The target was the biotin carboxyl carrier protein subunit of acetyl-CoA carboxylase from an Ignavibacteriales bacterium: MEELKEFYKVIIDDIPYEAKLTPKFLRRKKYSAPDTSKVTALIPGLIQEIYVRQGQQVKIGDKLLILEAMKMKNSIKASRDGIIKEVYVKPGSVVAKNEVLVEFQ

The starting design was an 86-residue minibinder: SMAEEKAREEVVELLRNAKAFLEKYIRRSDDERMIYKMLRAMRNYLLEEVEKITEKYGLEILENALDEIVDQIIERLAKKVKRKFQ

Co-folded model of the target and the binder:
Amino acid sequence: MEELKEFYKVIIDDIPYEAKLTPKFLRRKKYSAPDTSKVTALIPGLIQEIYVRQGQQVKIGDKLLILEAMKMKNSIKASRDGIIKEVYVKPGSVVAKNEVLVEFQ
Amino acid sequence: SMAEEKAREEVVELLRNAKAFLEKYIRRSDDERMIYKMLRAMRNYLLEEVEKITEKYGLEILENALDEIVDQIIERLAKKVKRKFQ
Repeated sequence: MEELKEFYKVIIDDIPYEAKLTPKFLRRKKYSAPDTSKVTALIPGLIQEIYVRQGQQVKIGDKLLILEAMKMKNSIKASRDGIIKEVYVKPGSVVAKNEVLVEFQ
Repeated sequence: SMAEEKAREEVVELLRNAKAFLEKYIRRSDDERMIYKMLRAMRNYLLEEVEKITEKYGLEILENALDEIVDQIIERLAKKVKRKFQ
């Protein structure tokens, strides 16, 4: 009989964490194609600064905002030329992954 | 195994970095409601990321255990928030 482990264990910053191994369950799958008109957060974080406003013309590479996140470069830049339709966040906003930050016309 | 070692390294690095970021944010913020919003957002992100790691290495048997470990980390941080704002 193969020996079974009842727990999976990790240690983070000298703190042990463990949990029982349990059978997998079916989970809901969520996928969407990128929408280039919407600038979204790739990772949760804190909005530090915003450099654009509604109606502003931007060029590819222009800074839009600073997002502070773990181990991530904080500057989010325009991926296209265009006019800003809406800015949905302000400095101090906490954002989740996939939350829309800025939208192009 | 090599796959198990690589998966463990990725999980530990992910969770260590997330814990460090959250601890820093908790220390700096005076807005308790925003801290709980950040904890919820990061929890959901981490659950998704550990699932990606287990799928990458064919270790789906670990998914539920890793989800629970994420929740344990978040719960301990939430206790720190309670202590800070009591």

Binder helices 1 and 2 covered a largely nonpolar patch formed by target I43, P44, G45, L46, A69, M70, V94 and A96, bordered by the charged E68, K71 and K97. Helix 3 and part of helix 1 met the target's N-terminal region, including Y8, V10, I12 and Y17.

All structures and binding changes described here were predicted by computation rather than measured. Each candidate was made from, and compared with, the baseline, meaning the best design so far.

## Candidate 1: M34A+A41V

In binder helix 2, M34 rested on target V94, and A41 on target P44 and A96. Predicted affinity was higher, and this candidate became the baseline. A34 only grazed V94, while V41 kept both neighbors. The larger valine may have filled that nonpolar space better, although neither substitution was tried alone.

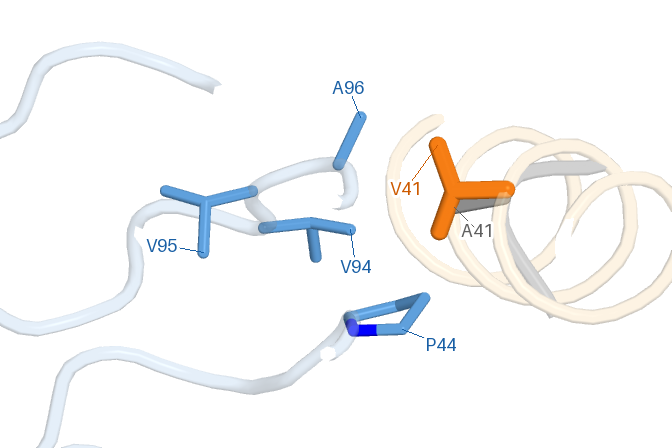
Binder A41V beside target P44, V94 and A96, with the old side chain gray, the new one orange and target residues blue. In every panel, a dashed line is a polar contact in that particular model; the description keeps to bonds found in a majority of the models.

## Candidate 2: F21V+L66F

Binder F21, in helix 1, lay across target E68, A69 and M70, and L66, in helix 3, touched target Y8. Computed binding went down sharply, and the baseline stayed. No reliable pose emerged. Valine may have been too small to replace the ring, or F66 too bulky for its site.

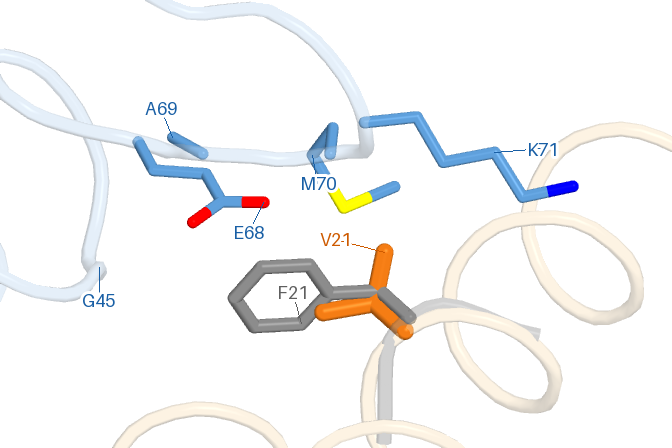
Binder F21V with target E68, A69 and M70.

## Candidate 3: K19T+M38S

Binder K19, in helix 1, formed a salt bridge with target D13, while M38, in helix 2, covered target G45, L46 and V94. The pair was expected to reduce affinity greatly and was dropped. The binder could not be placed with confidence, plausibly because it had lost both a charge pair and a long nonpolar side chain.

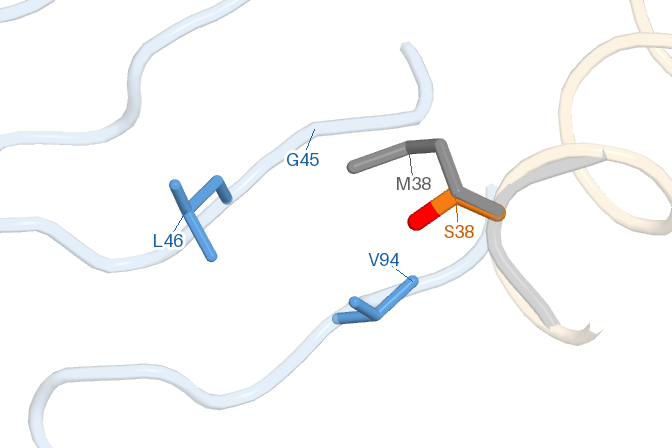
Binder M38S, laid onto the earlier pose, with target G45, L46 and V94.

## Candidate 4: L15I+F21L+A34I

Binder L15 touched target I12, F21 covered target E68 through M70, and A34 brushed target V94. Predicted affinity was far lower, leaving the baseline unchanged. The pose was uncertain. Leucine may have lacked the flat face needed at position 21, though either isoleucine could also have disturbed packing.

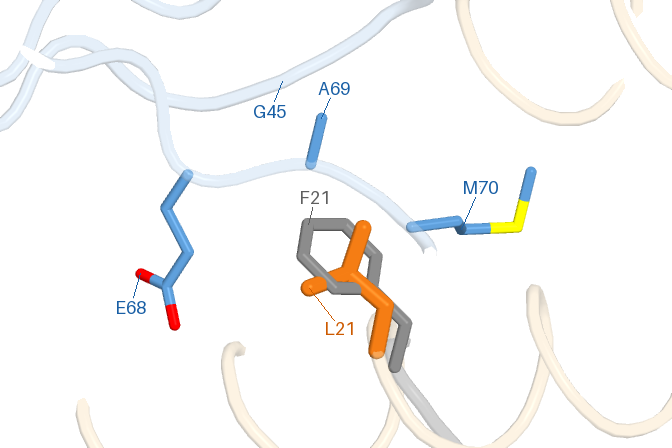
Binder F21L near target G45, E68, A69 and M70.

## Candidate 5: M38Q+E63Q

Binder M38 sat against target G45, L46 and V94, whereas E63, in helix 3, scarcely reached target K24. These substitutions were expected to hurt badly and were not kept. No dependable pose was found. Glutamine approaches methionine in length, but its polar amide probably suited the nonpolar patch poorly.

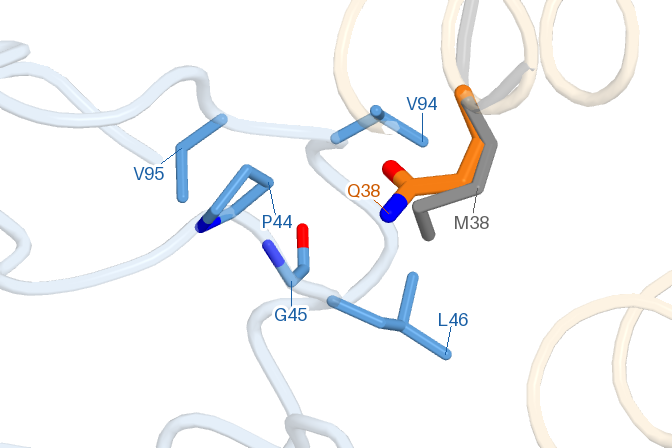
Binder M38Q, laid onto the earlier pose, with target G45, L46 and V94.

## Candidate 6: R8A+V12I

In helix 1, binder R8 touched target Y8 and hydrogen-bonded to the backbone of target K9, while V12 met target V10. Computed binding was about the same, so the baseline stood. A8 lost the hydrogen bond and barely reached Y8, binder I12 still met V10, and binder A65 gained target L21. The losses and gains may have been minor or offsetting.

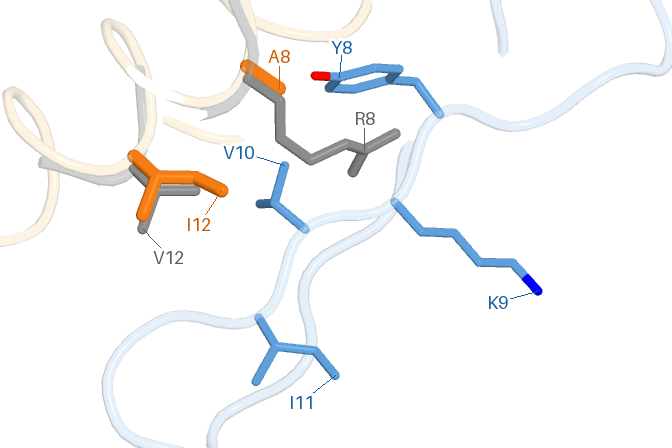
Binder R8A+V12I with target Y8, K9, V10 and I11.

## Candidate 7: F21Y+Y45L

Binder F21 lay on target E68 through M70, and Y45, in helix 2, spanned target I43, P44, M70 and K97. Predicted affinity was much lower, and the candidate was set aside. Its contacts could not be assigned reliably. An added hydroxyl at position 21, a missing ring at 45, or both may have spoiled the fit around M70.

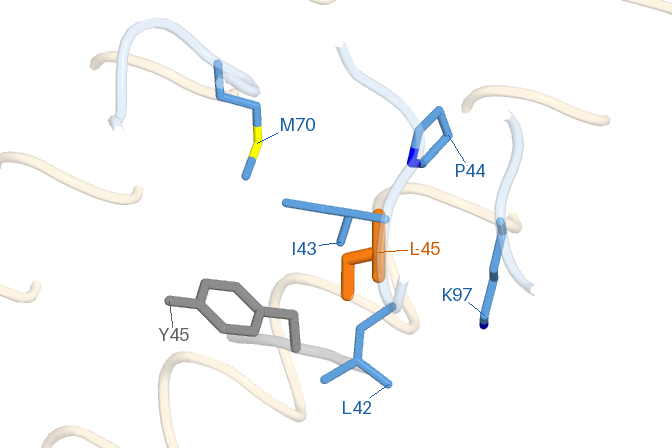
Binder Y45L with target I43, P44, M70 and K97.

## Candidate 8: M38V+E63W

Binder M38 contacted target G45, L46 and V94, and E63 skimmed target K24. Computed binding went down steeply, and the baseline was retained. There was no convincing pose. Short, branched valine probably lacked methionine's reach, although the bulky tryptophan could have contributed.

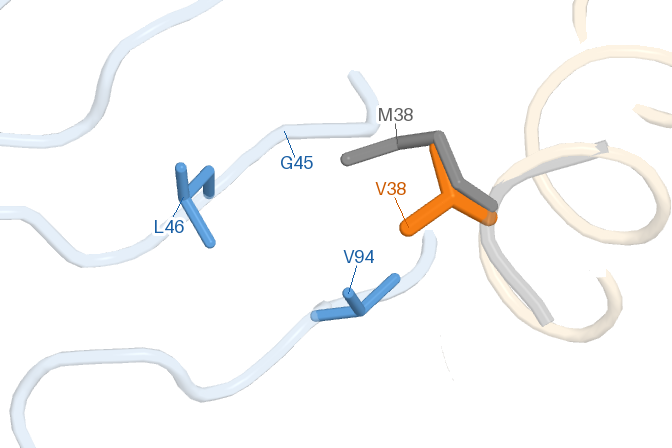
Binder M38V, laid onto the earlier pose, with target G45, L46 and V94.

## Candidate 9: N17V+L62I

Binder N17, in helix 1, touched target K71, and L62, in helix 3, touched target Y8. Predicted affinity was essentially unchanged, and neither substitution was kept. V17 met target M70 instead, and I62 added target L21, as did binder A65. A salt bridge formed between binder E63 and target K24, but that between binder K19 and target D13 disappeared, suggesting an even trade.

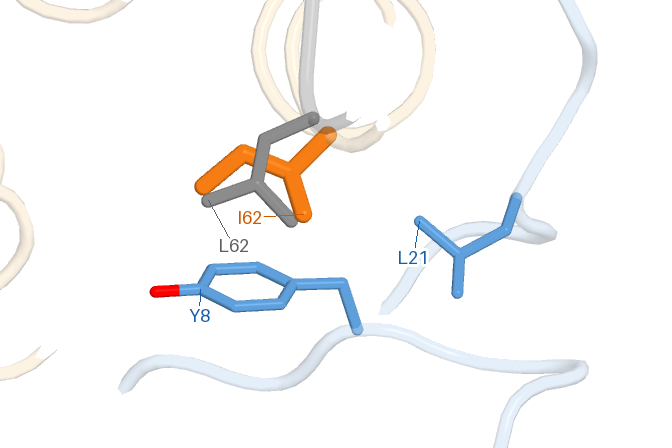
Binder L62I with target Y8 and L21.

## Candidate 10: N17F+F21L

Binder N17 leaned on target K71, one helical turn from F21 on target E68 through M70. The pair was expected to reduce affinity severely and was discarded. No trustworthy pose resulted. A ring at position 17 apparently could not make up for the one removed from 21, and may itself have crowded the site.

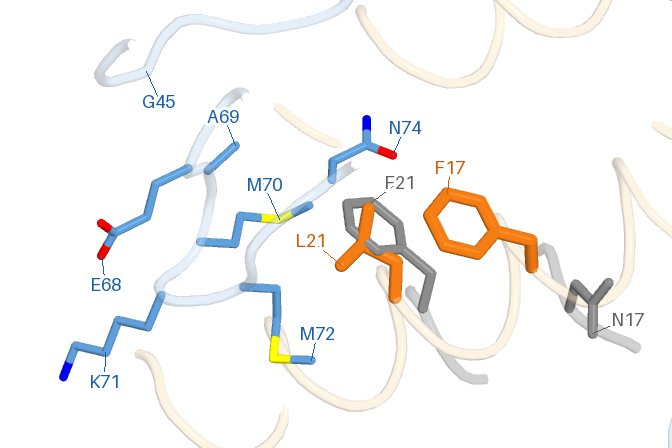
Binder N17F+F21L with target E68, A69, M70 and K71.

## Candidate 11: M38I+E63P

Binder M38 covered target G45, L46 and V94, with E63 at the fringe of target K24. Predicted affinity was far lower, so the baseline remained. I38 kept G45 and V94 but lost L46, while P63 met target K24 and L26. Gains elsewhere, including a salt bridge from binder E49 to target K97, did not compensate. Losing L46 and placing proline within helix 3 were both plausible causes.

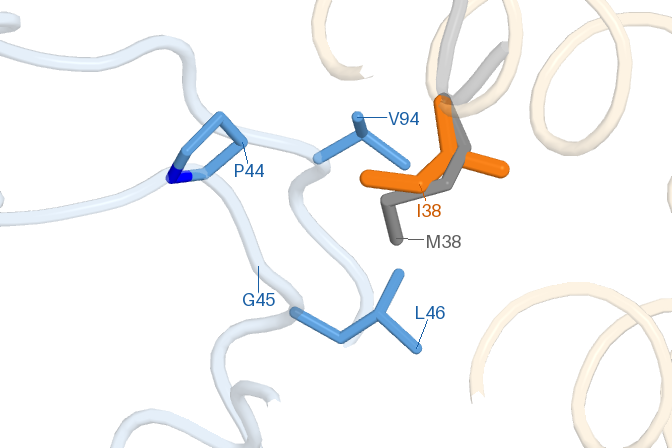
Binder M38I with target P44, G45, L46 and V94.

## Candidate 12: Y45A+E51W

In helix 2, binder Y45 contacted target I43, P44, M70 and K97, and E51 formed a salt bridge with target R27. Computed binding went far down, and both substitutions were dropped. The pose was unresolved. Alanine probably left a gap in place of the ring, and tryptophan could not preserve the charge pair.

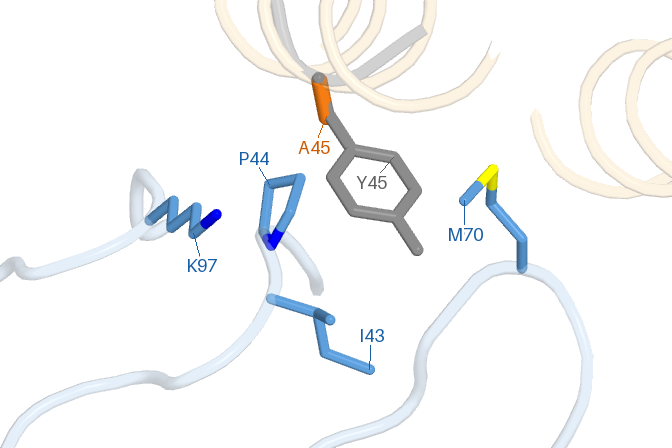
Binder Y45A with target I43, P44, M70 and K97.

## Candidate 13: L62F+Q72Y

In helix 3, binder L62 touched target Y8, while Q72 lay on target Y17 and hydrogen-bonded to the backbone of target E18. The pair was expected to enhance affinity and entered the baseline.

The pose shifted. F62 lightly touched target I12 and I15, and Y72 had no consistent partner. Binder R8 lost its hydrogen bond to target K9, and binder V12 and L15 left target V10 and I12, respectively. These contacts did not explain the predicted gain.

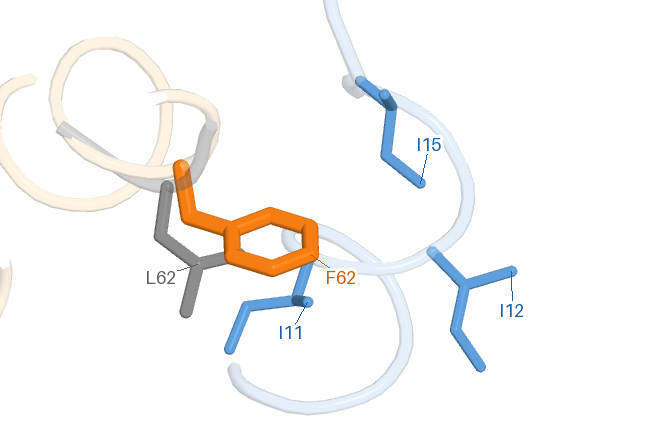
Binder L62F with target I11, I12 and I15, the old binder laid onto the new pose.

## Candidate 14: E4D+Y45H

Binder E4, in helix 1, had no stable target contact, whereas Y45 still spanned target I43, P44, M70 and K97. Predicted affinity was lower, and the baseline held. D4 likewise found no partner, and H45 retained only I43 and P44. The smaller, more polar ring likely cost more than was recovered by a salt bridge from binder E51 to target R27.

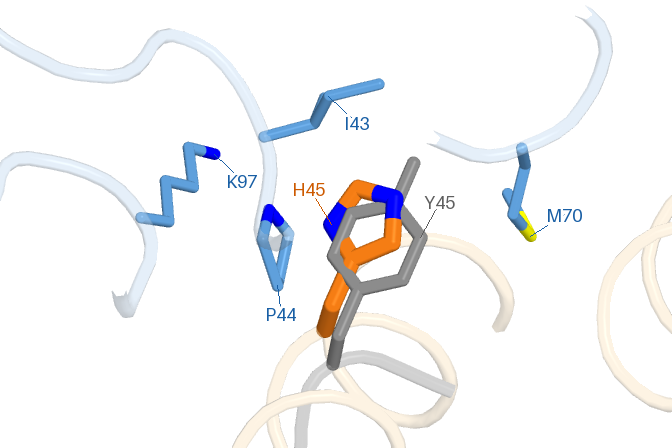
Binder Y45H with target I43, P44, M70 and K97.

## Candidate 15: V12I+N64K+I69L

In the shifted pose, binder V12 and N64 lacked steady partners, and I69, in helix 3, touched target F7. Computed binding went up, and all three substitutions were carried forward.

Binder I12 now met target K5 and Y8, L69 touched target F7 and Y8, and K64 remained without a partner. Binder V11 and L66 also reached Y8, and binder R8 formed a salt bridge with target D13. Closer nonpolar packing around Y8 was a likely reason, though no single substitution could be credited. V12I had also appeared in a neutral pair before the shift, so its value may have depended on context.

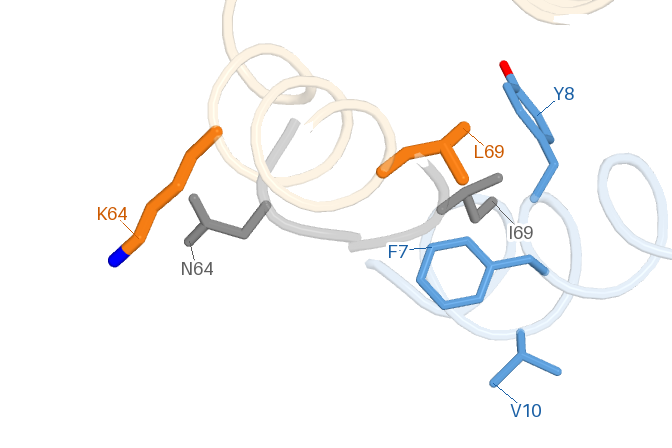
Binder N64K+I69L with target F7, Y8 and V10.

## Candidate 16: Y25I+K37P+L69Q

Binder Y25, in helix 1, rested on target L46. K37, in helix 2, touched target V94 and hydrogen-bonded to its backbone, and L69 met target F7 and Y8. The combination was expected to hurt greatly and was rejected. No clear pose emerged. Proline may have distorted helix 2, while the other substitutions removed a ring and put a polar group against aromatic residues.

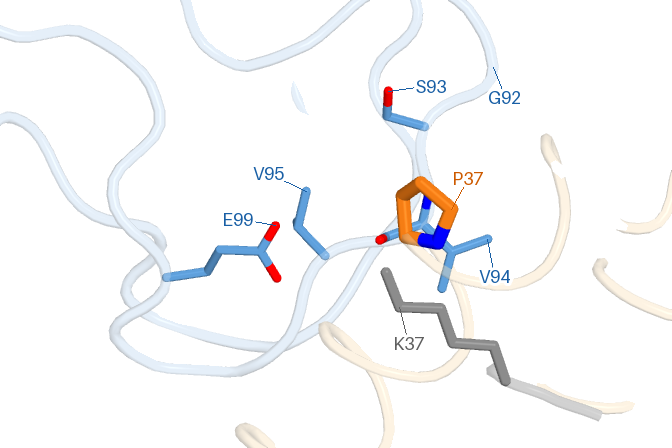
Binder K37P, laid onto the earlier pose, with target S93, V94 and V95.

## Candidate 17: M42E+I61L

Binder M42, in helix 2, grazed target P44 and M70, and I61, in helix 3, grazed target A19 and K20. Predicted affinity was much lower, and the baseline was kept. The binder had no reliable placement. Burying a charge near the nonpolar patch seemed a likelier cause than the conservative I61L, but the two were not separated.

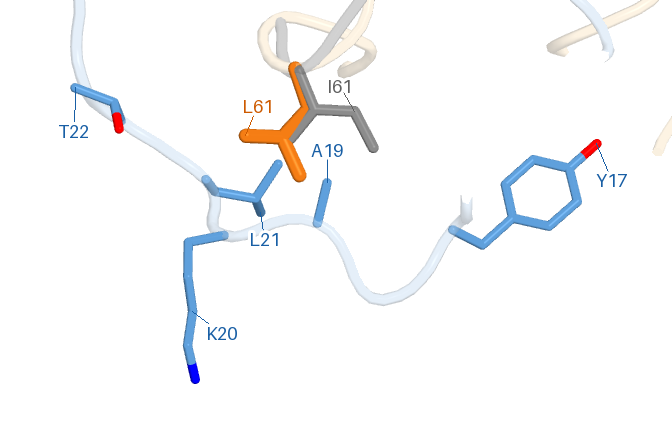
Binder I61L, laid onto the earlier pose, with target A19, K20 and L21.

## The final design

Candidate 15 was the best overall, carrying V12I+M34A+A41V+L62F+N64K+I69L+Q72Y. Its interface was modelled with confidence, and its predicted affinity was far higher than that of the starting design.

Its sequence was: SMAEEKAREEVIELLRNAKAFLEKYIRRSDDERAIYKMLRVMRNYLLEEVEKITEKYGLEIFEKALDELVDYIIERLAKKVKRKFQ

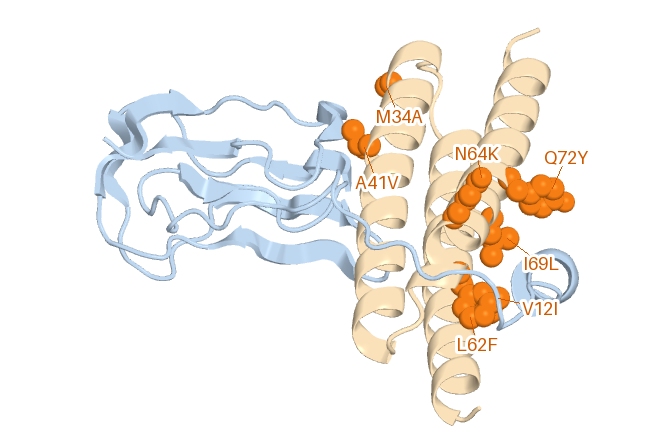
The final complex, with the target pale blue, the binder pale orange and side chains that differ from the start as orange spheres.

On the main patch, the predictions favored a binder with phenylalanine at 21 over target E68 through M70, flexible methionine at 38 reaching target L46 and V94, and tyrosine at 45 spanning target I43, P44, M70 and K97. Every candidate that altered one of these had lower predicted affinity, though each also carried another substitution. The favored design had a compact valine at 41 against target P44 and A96, and kept Y25 on target L46 and K37 on target V94. At the rim, binder K24 and R28 paired with target E68, and binder E48 with target K97.

Against the target's N-terminal region, the predictions favored nonpolar and aromatic side chains. Binder V11, I12, L66 and L69 gathered around target Y8, while F62 met target I12 and I15, Y72 met target F7, and I73 met target L4. Binder R8 and R76 added salt bridges to target D13 and E3, respectively.

The predictions argued against smaller or more polar replacements at binder positions 21, 38 and 45 and, less certainly, against proline within the helices or a charge at position 42.